The binder covers a largely helical surface of Saposin-B-Val, where methionines, leucines and other nonpolar residues lie among tyrosines and acidic side chains, with loops near both ends of the chain. It is a 71-residue minibinder with three helices.

Target sequence: GDVCQDCIQMVTDLQNAVRTNSTFVEALVNHAKEECDRLGPGMADMCKNYISQYSEIAIQMMMHMQPKDICGLVGFCEEV

Starting binder: SKEEKAIHGEILVLIAEFFVDHLENGKVSLSGVINVANKLIEKLANEDDALLKHFAKRVKKAVKKAKEKEQ

Computed backbone of the complex, before any changes:
């Protein structure tokens, strides 16, 4: 299949989950933070701080963009 | 800029976690997911950042586990 179209579908599903499930973002961010613990002590804290610092901005930016533009931004679709 | 790259990296992390969640819950077709997963792994692994490389490994493990359940 086409990786660009697959990305668009996944990002569309992600946006819909954020819109329809009031705890979805918190659960997603917490799962990412829990994965940080697998990096070991010093790295785990850095990982969690990175996620905490940027997750809200990243989600707000993503929710105000079209899926094709998000997928272009992160490099799965051609952007121009 | 450095701030823009950090925000783009976090978007990739969020997509990766969403992807892992959907693979583990069986909510996506494996063929379409593999294409995105391979590109996501490539993007994260090519970042010169240990954190992003870690999330690439997580996606790779999730794809392997999903393939085993399909058989």
């Amino acid at each position: 299949g086409d990786v660009c179209q697959d990305c668009i579908q996944m990002v569309t599903d992600l946006q819909n989950a954020v819109r329809t499930n009031s705890t979805f973002v918190e659960a997603l961010v917490n799962h990412a933070k829990e994965e940080c613990d697998r990096l070991g002590p010093g790295m785990a804290d850095m990982c969690k701080n990175y996620i905490s610092q940027y997750s809200e901005i990243a989600i707000q930016m993503m929710m105000h963009m079209q899926p094709k533009d998000i997928c272009g931004l992160v490099g799965f679709c051609e952007e121009v | 800029s450095k701030e823009e790259k950090a925000i783009h990296g976090e978007i990739l992390v969020l997509i990766a976690e969403f992807f892992v969640d959907h693979l583990e819950n069986g909510k996506v077709s494996l063929s379409g997911v593999i294409n995105v997963a391979n590109k996501l792994i490539e993007k994260l692994a090519n970042e010169d950042d240990a954190l992003l490389k870690h999330f690439a490994k997580r996606v790779k493990k999730a794809v392997k586990k999903a393939k085993e359940k399909e058989q």

All structures and binding effects here come from computation rather than measurement. Every swap is in the binder, and each mutant is built from and compared with the parent sequence, the best design so far.

## Mutant 1

Is Val36 to Phe affinity-enhancing, affinity-reducing or affinity-neutral?

Prediction: Affinity-reducing. Val36, on helix 2, rests against target Asp6. The mutant cannot be placed reliably on the target, so contacts offer no explanation.

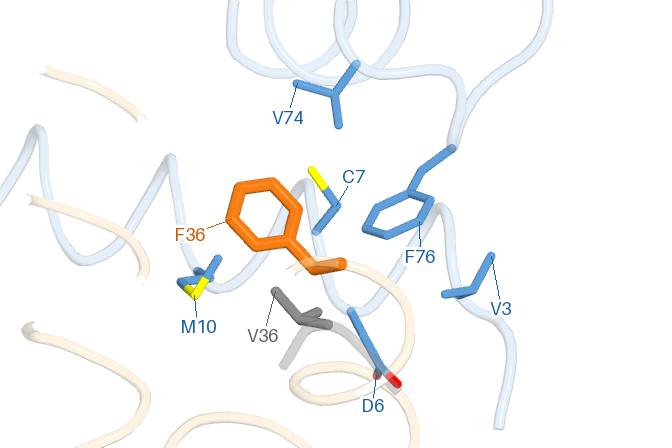
Val36 to Phe, with the old side chain gray, the new one orange and target residues, including Asp6, Met10 and Phe76, blue. Dashes in these pictures mark polar contacts in a single prediction; the text follows the consensus of the predictions, so the two can differ.

## Mutant 2

Does Ile11 to Leu with Phe55 to Asn improve binding?

Prediction: No, it makes binding worse. Ile11 on helix 1 meets target Ala58, and Phe55 on helix 3 meets target Ala32, Glu35 and Cys47. The mutant's placement is uncertain; lost nonpolar packing is plausible, but neither swap can be singled out.

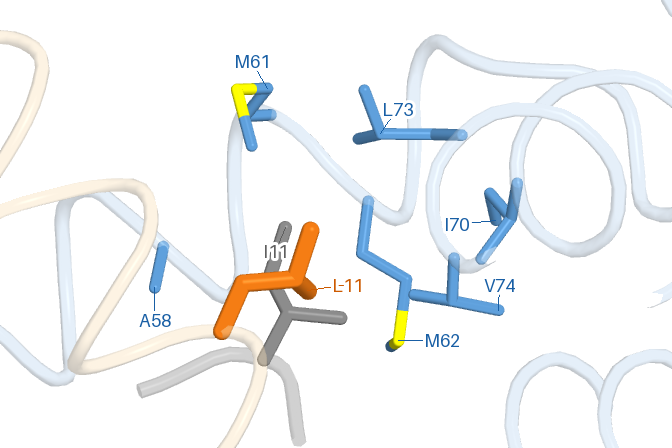
Ile11 to Leu beside target Ala58, Met61 and Met62.

## Mutant 3

A binder must be at least as good as the parent sequence. Does Val33 to Tyr clear that bar?

Prediction: Yes, and far surpasses it. Val33 on helix 2 has no consistent contact, whereas the longer tyrosine reaches target Asp6. Binder Ile11 and Leu14 also gain target Met62, suggesting that the whole interface settles better. The swap is carried forward.

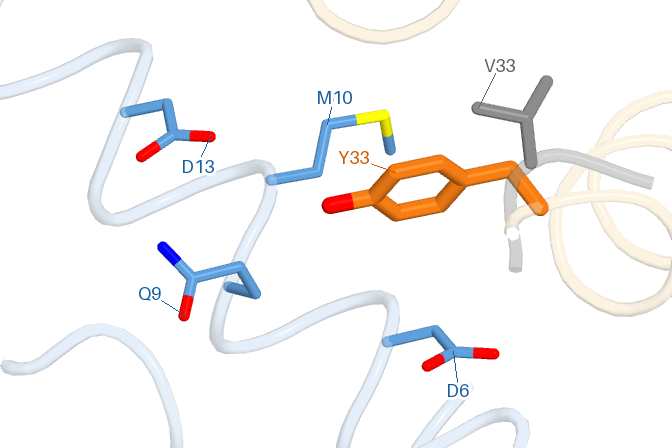
Val33 to Tyr near target Asp6, Gln9 and Met10.

## Mutant 4

Weaker or stronger: the binder with Lys39 to Ile and His54 to Phe?

Prediction: Weaker. Position 39 on helix 2 still touches target Val3 and Phe76. On helix 3, phenylalanine stays against target Glu35 but cannot make histidine's hydrogen bonds to its side chain and backbone. That may be the cost, though the swaps are not separated.

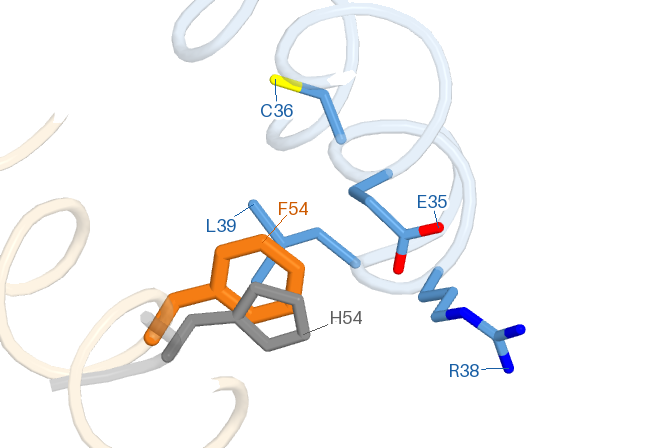
His54 to Phe beside target Glu35, Arg38 and Leu39.

## Mutant 5

How would Ile7 to Leu with Phe18 to Ala change the interaction?

Prediction: It would weaken it. On helix 1, Leu7 keeps target Tyr54 and Ile57 and adds Ala58. Phe18 spans target Met10, Asp13, Leu14 and Phe24, while alanine meets only target Leu14 and Leu28. Removing the ring probably leaves a gap, although either swap may contribute.

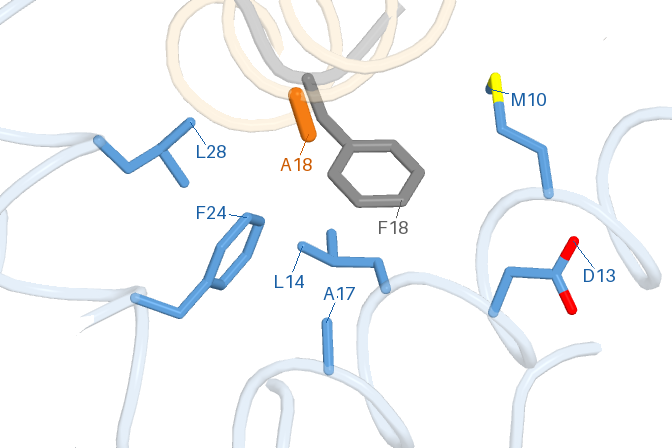
Phe18 to Ala among target Met10, Leu14 and Phe24.

## Mutant 6

Categorise Glu10 to Ala: affinity-enhancing, affinity-reducing or affinity-neutral?

Prediction: Affinity-neutral. This helix 1 position loses much of its packing and its hydrogen bond to target Ser55, but still touches target Tyr54 and bonds through its backbone to target Tyr50. The glutamate side chain seems dispensable. The parent sequence stays.

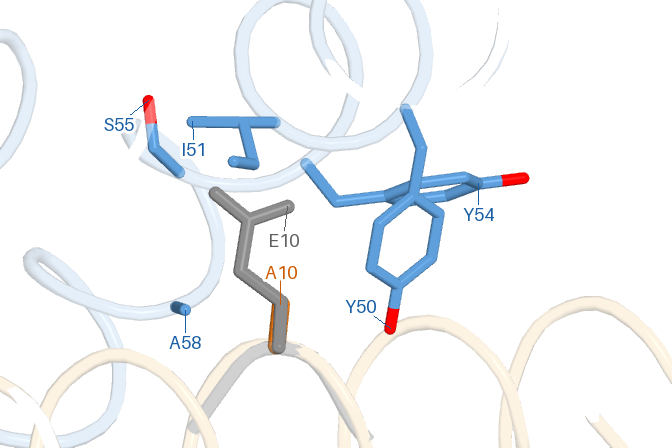
Glu10 to Ala near target Tyr50, Tyr54 and Ser55.

## Mutant 7

Does Asn35 to Leu with Val36 to Lys improve binding?

Prediction: No, it makes binding much worse. On helix 2, Asn35 hydrogen-bonds to the backbone of target Gly1, and Val36 touches target Asp6 and Met10. Leucine's side chain cannot form that bond, and lysine may bury a charge, but no dependable structure emerges to test either idea.

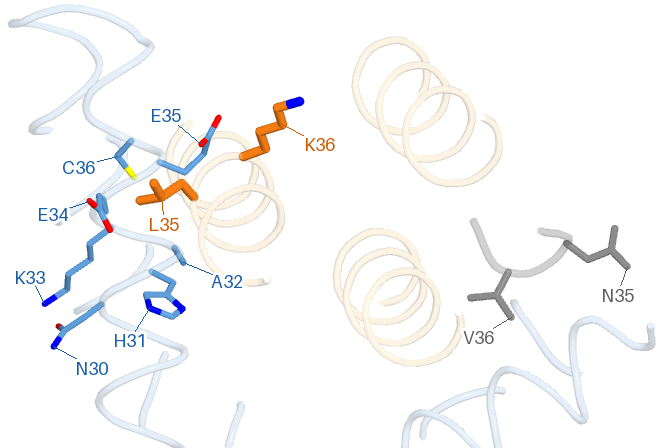
Asn35 to Leu and Val36 to Lys, laid onto the parent's pose, with target Asn30 through Cys36 drawn.

## Mutant 8

Is the Lys39 to Tyr mutant at least as good as the parent sequence?

Prediction: Yes, it matches it. Both side chains lie against target Val3 and Phe76, so the ring apparently stands in for lysine's hydrocarbon stem. A new hydrogen bond to the backbone of target Gly75 brings no clear gain, and Lys39 stays.

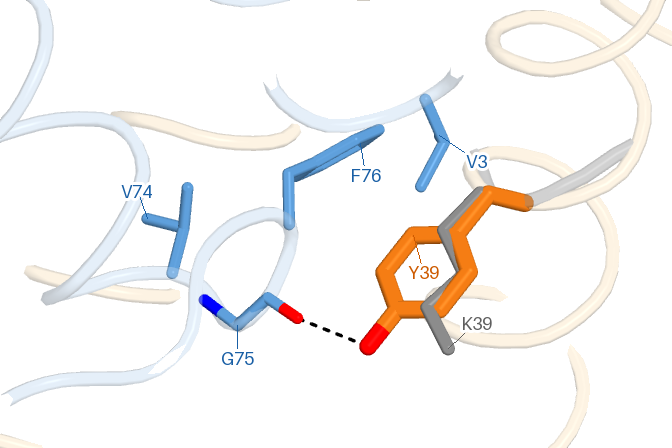
Lys39 to Tyr beside target Val3, Gly75 and Phe76.

## Mutant 9

Weaker or stronger: the binder with Glu10 to Tyr?

Prediction: Much weaker. Tyrosine touches only target Tyr50 and Ile51, and the position's hydrogen bonds vanish. Binder Leu14 also loses target Leu28 and Met62. Since alanine is tolerated here, the likely problem is bulk displacing helix 1.

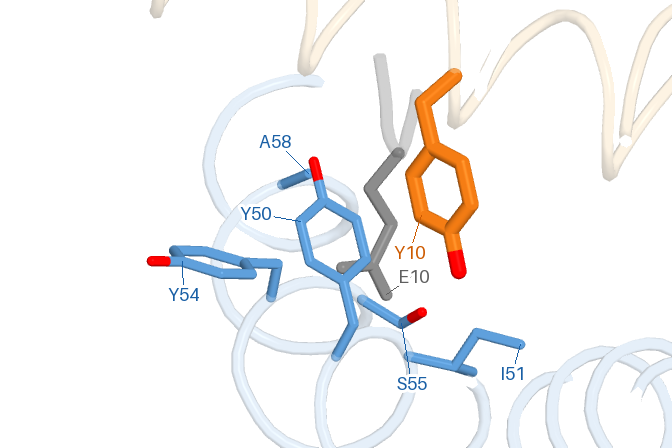
Glu10 to Tyr near target Tyr50, Ile51 and Tyr54.

## Mutant 10

How would Asp21 to Gln with Lys43 to Arg change the interaction?

Prediction: It would strengthen it. Both original residues only graze the target. Gln21 on helix 1 now rests on target His31, and Arg43 on helix 2 hydrogen-bonds to the backbone of target Val74. Longer reach may help at either site. Both swaps are carried forward.

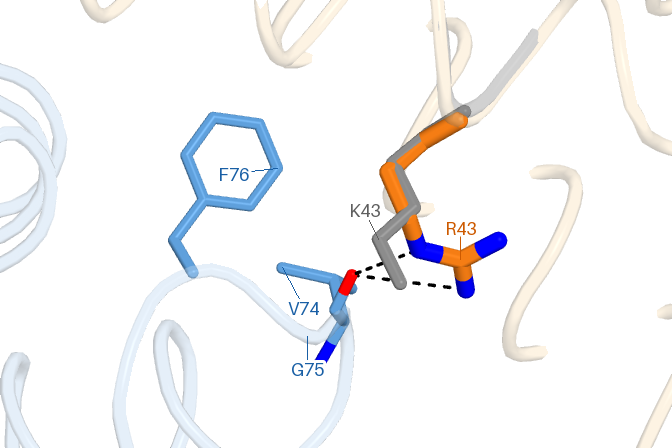
Lys43 to Arg beside target Val74, Gly75 and Phe76.

## Mutant 11

Is Phe55 to Tyr affinity-enhancing, affinity-reducing or affinity-neutral?

Prediction: Affinity-reducing. The ring keeps target Glu35 but leaves Ala32 and Ile51, and the backbone hydrogen bonds from binder Ala6 and Glu10 to target Tyr50 disappear. The added hydroxyl probably suits this partly nonpolar niche poorly.

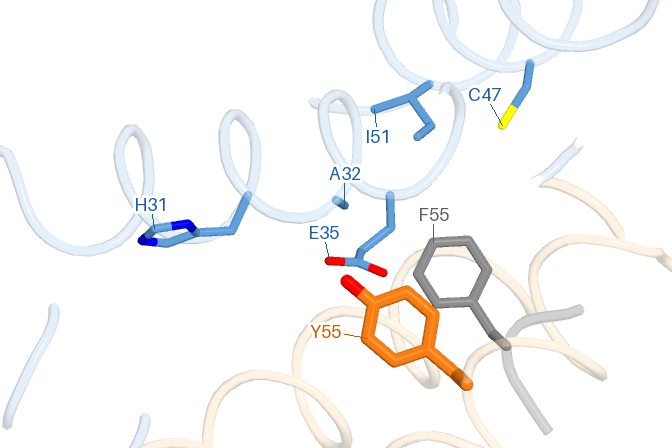
Phe55 to Tyr among target Ala32, Glu35 and Ile51.

## Mutant 12

Does His54 to Asn improve binding?

Prediction: No, it makes binding worse. Asparagine keeps target Leu39 but loses both packing and hydrogen bonding with target Glu35. It is polar, yet apparently too short to do histidine's job.

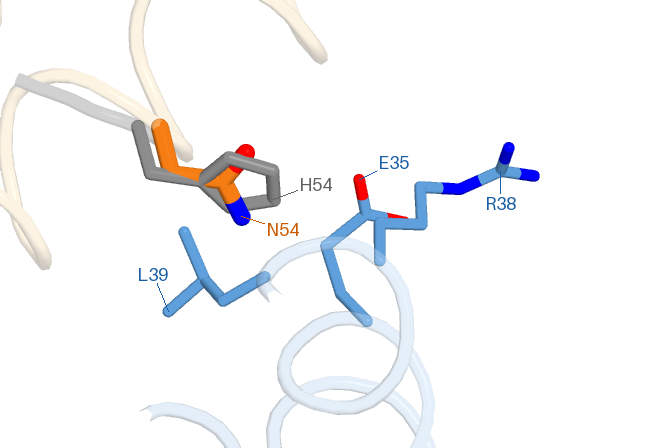
His54 to Asn near target Glu35, Arg38 and Leu39.

## Mutant 13

Does Leu14 to Pro with Lys39 to Asp clear the bar set by the parent sequence?

Prediction: No, it falls far short. Leu14 nestles among target Leu28, Ile59 and Met62, while Lys39 lies along target Val3 and Phe76. Proline could distort helix 1, and aspartate brings charge close to nonpolar partners. Without a trustworthy model of the complex, both remain conjecture.

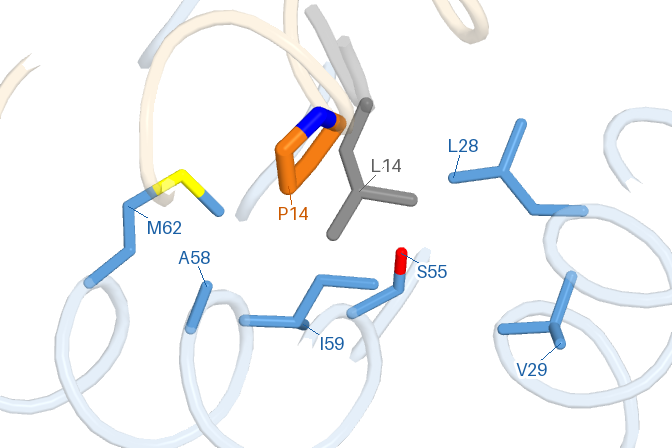
Leu14 to Pro with target Leu28, Ile59 and Met62.

## Mutant 14

Weaker or stronger: the binder with Glu3 to Leu and Ile15 to Glu?

Prediction: Neither. On helix 1, position 3 gives up its hydrogen bond to target Tyr54 and now only brushes it, while Glu15 touches target Met10 as isoleucine does. Both sites appear tolerant, unless opposing effects cancel. Neither swap is kept.

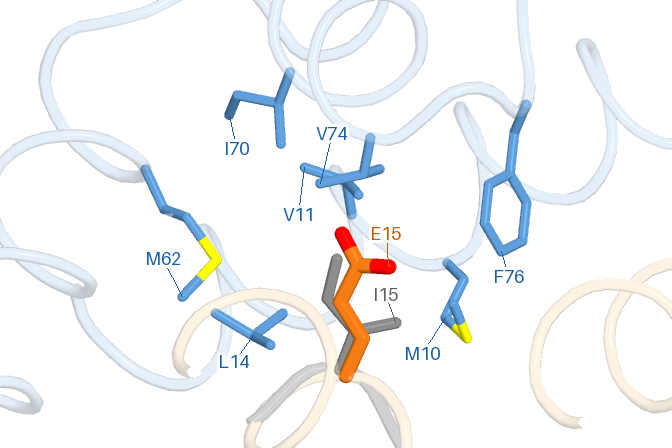
Ile15 to Glu near target Met10, Val11 and Leu14.

## Mutant 15

How would Glu10 to Tyr with Arg43 to Tyr change the interaction?

Prediction: It would weaken it greatly. Tyr10 keeps glutamate's contacts this time, and Tyr43 trades target Val74 for Gly75 and Phe76. However, binder Ile11 and Leu14 lose target Met62, and Leu14 also loses target Ile59. This echoes the disruption with Tyr10 alone, though Tyr43 may contribute.

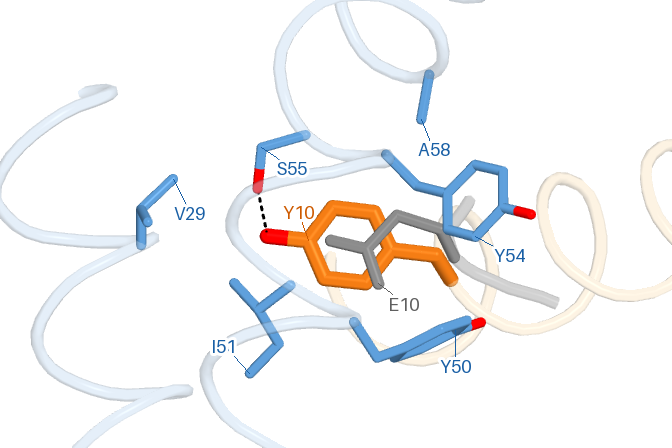
Glu10 to Tyr beside target Tyr50, Tyr54 and Ser55.

## Mutant 16

On the present parent sequence, is Val36 to Phe affinity-enhancing, affinity-reducing or affinity-neutral?

Prediction: Affinity-enhancing. The ring keeps valine's contacts with target Asp6 and Met10 and extends to Cys7 and Phe76. Binder Gly32 gains a backbone hydrogen bond with target Gly1. The same swap fares worse in mutant 1, so Gln21, Tyr33 or Arg43 presumably helps seat the binder where the ring fits. Phe36 is carried forward.

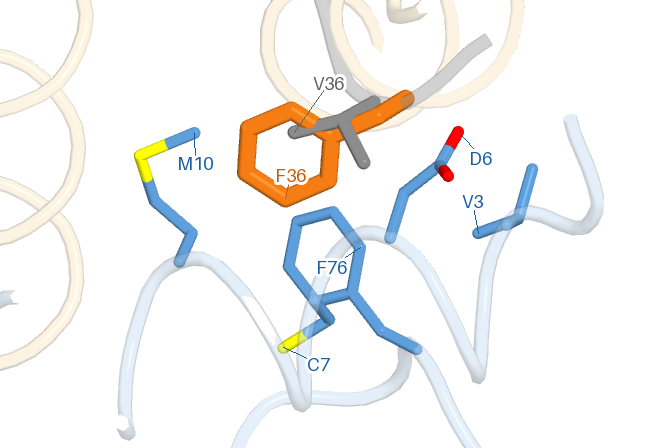
Val36 to Phe among target Asp6, Cys7, Met10 and Phe76.

## Mutant 17

Does Gly32 to Gln improve binding?

Prediction: No, it is roughly neutral. This helix 2 position keeps its backbone bond with target Gly1 and adds a hydrogen bond to target Asp6, while binder Arg43 slips off target Phe76. These changes may offset each other. Gly32 stays.

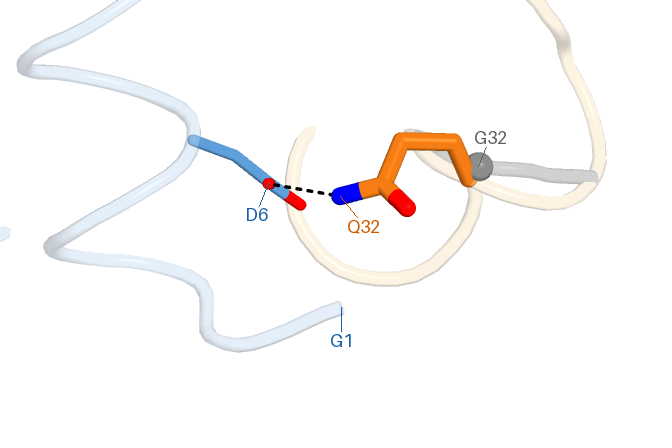
Gly32 to Gln beside target Gly1 and Asp6.

## Mutant 18

Is the Glu17 to His mutant at least as good as the parent sequence?

Prediction: No, it falls short. On helix 1, histidine hydrogen-bonds to target His31 and reaches target Glu35, but leaves target Leu28. Binder Glu3 and Glu10 lose hydrogen bonds to target Tyr54 and Ser55, and binder Lys61 approaches the similarly charged target Arg38. These costs probably outweigh the new bond.

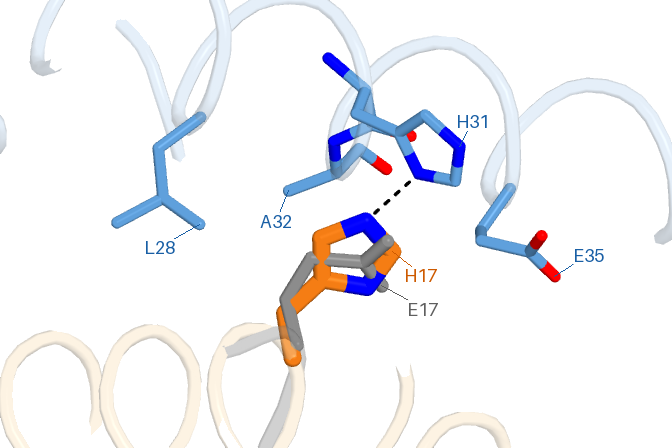
Glu17 to His near target Leu28, His31 and Glu35.

## What the target wants

The best design is mutant 16, which carries Asp21 to Gln, Val33 to Tyr, Val36 to Phe and Lys43 to Arg. It is predicted to bind far better than the start, with a confidently modelled interface.

Final binder: SKEEKAIHGEILVLIAEFFVQHLENGKVSLSGYINFANKLIERLANEDDALLKHFAKRVKKAVKKAKEKEQ

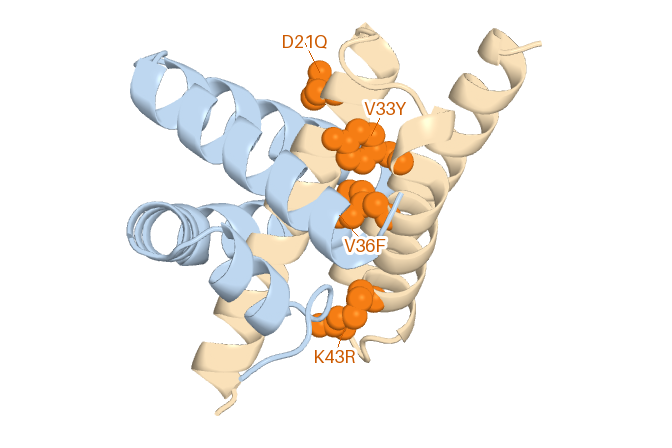
The final complex, with the target pale blue, the binder pale orange and side chains that differ from the start as orange spheres.

The predictions favor a nonpolar face on binder helix 1, with Ile11, Leu14 and Phe18 covering the target from Met10 and Phe24 across to Met62, although these binder positions change only in paired swaps. On helix 2 they favor Tyr33 and Phe36 over target Asp6 and Met10, with Phe36 helping only once the other retained swaps are present. At the edges, they prefer the longer Gln21 and Arg43 as a pair. On helix 3 they favor His54, which can hydrogen-bond to target Glu35, and a plain phenyl ring at 55.

They tolerate alanine at binder position 10, glutamine at 32 and tyrosine at 39. They disfavor a bulky ring at 10, histidine at 17, asparagine at 54 and tyrosine at 55, as well as the pairs that bring proline to 14 or lysine to 36. An extra hydrogen bond does not guarantee a predicted gain, and each swap has to be judged in the sequence that carries it.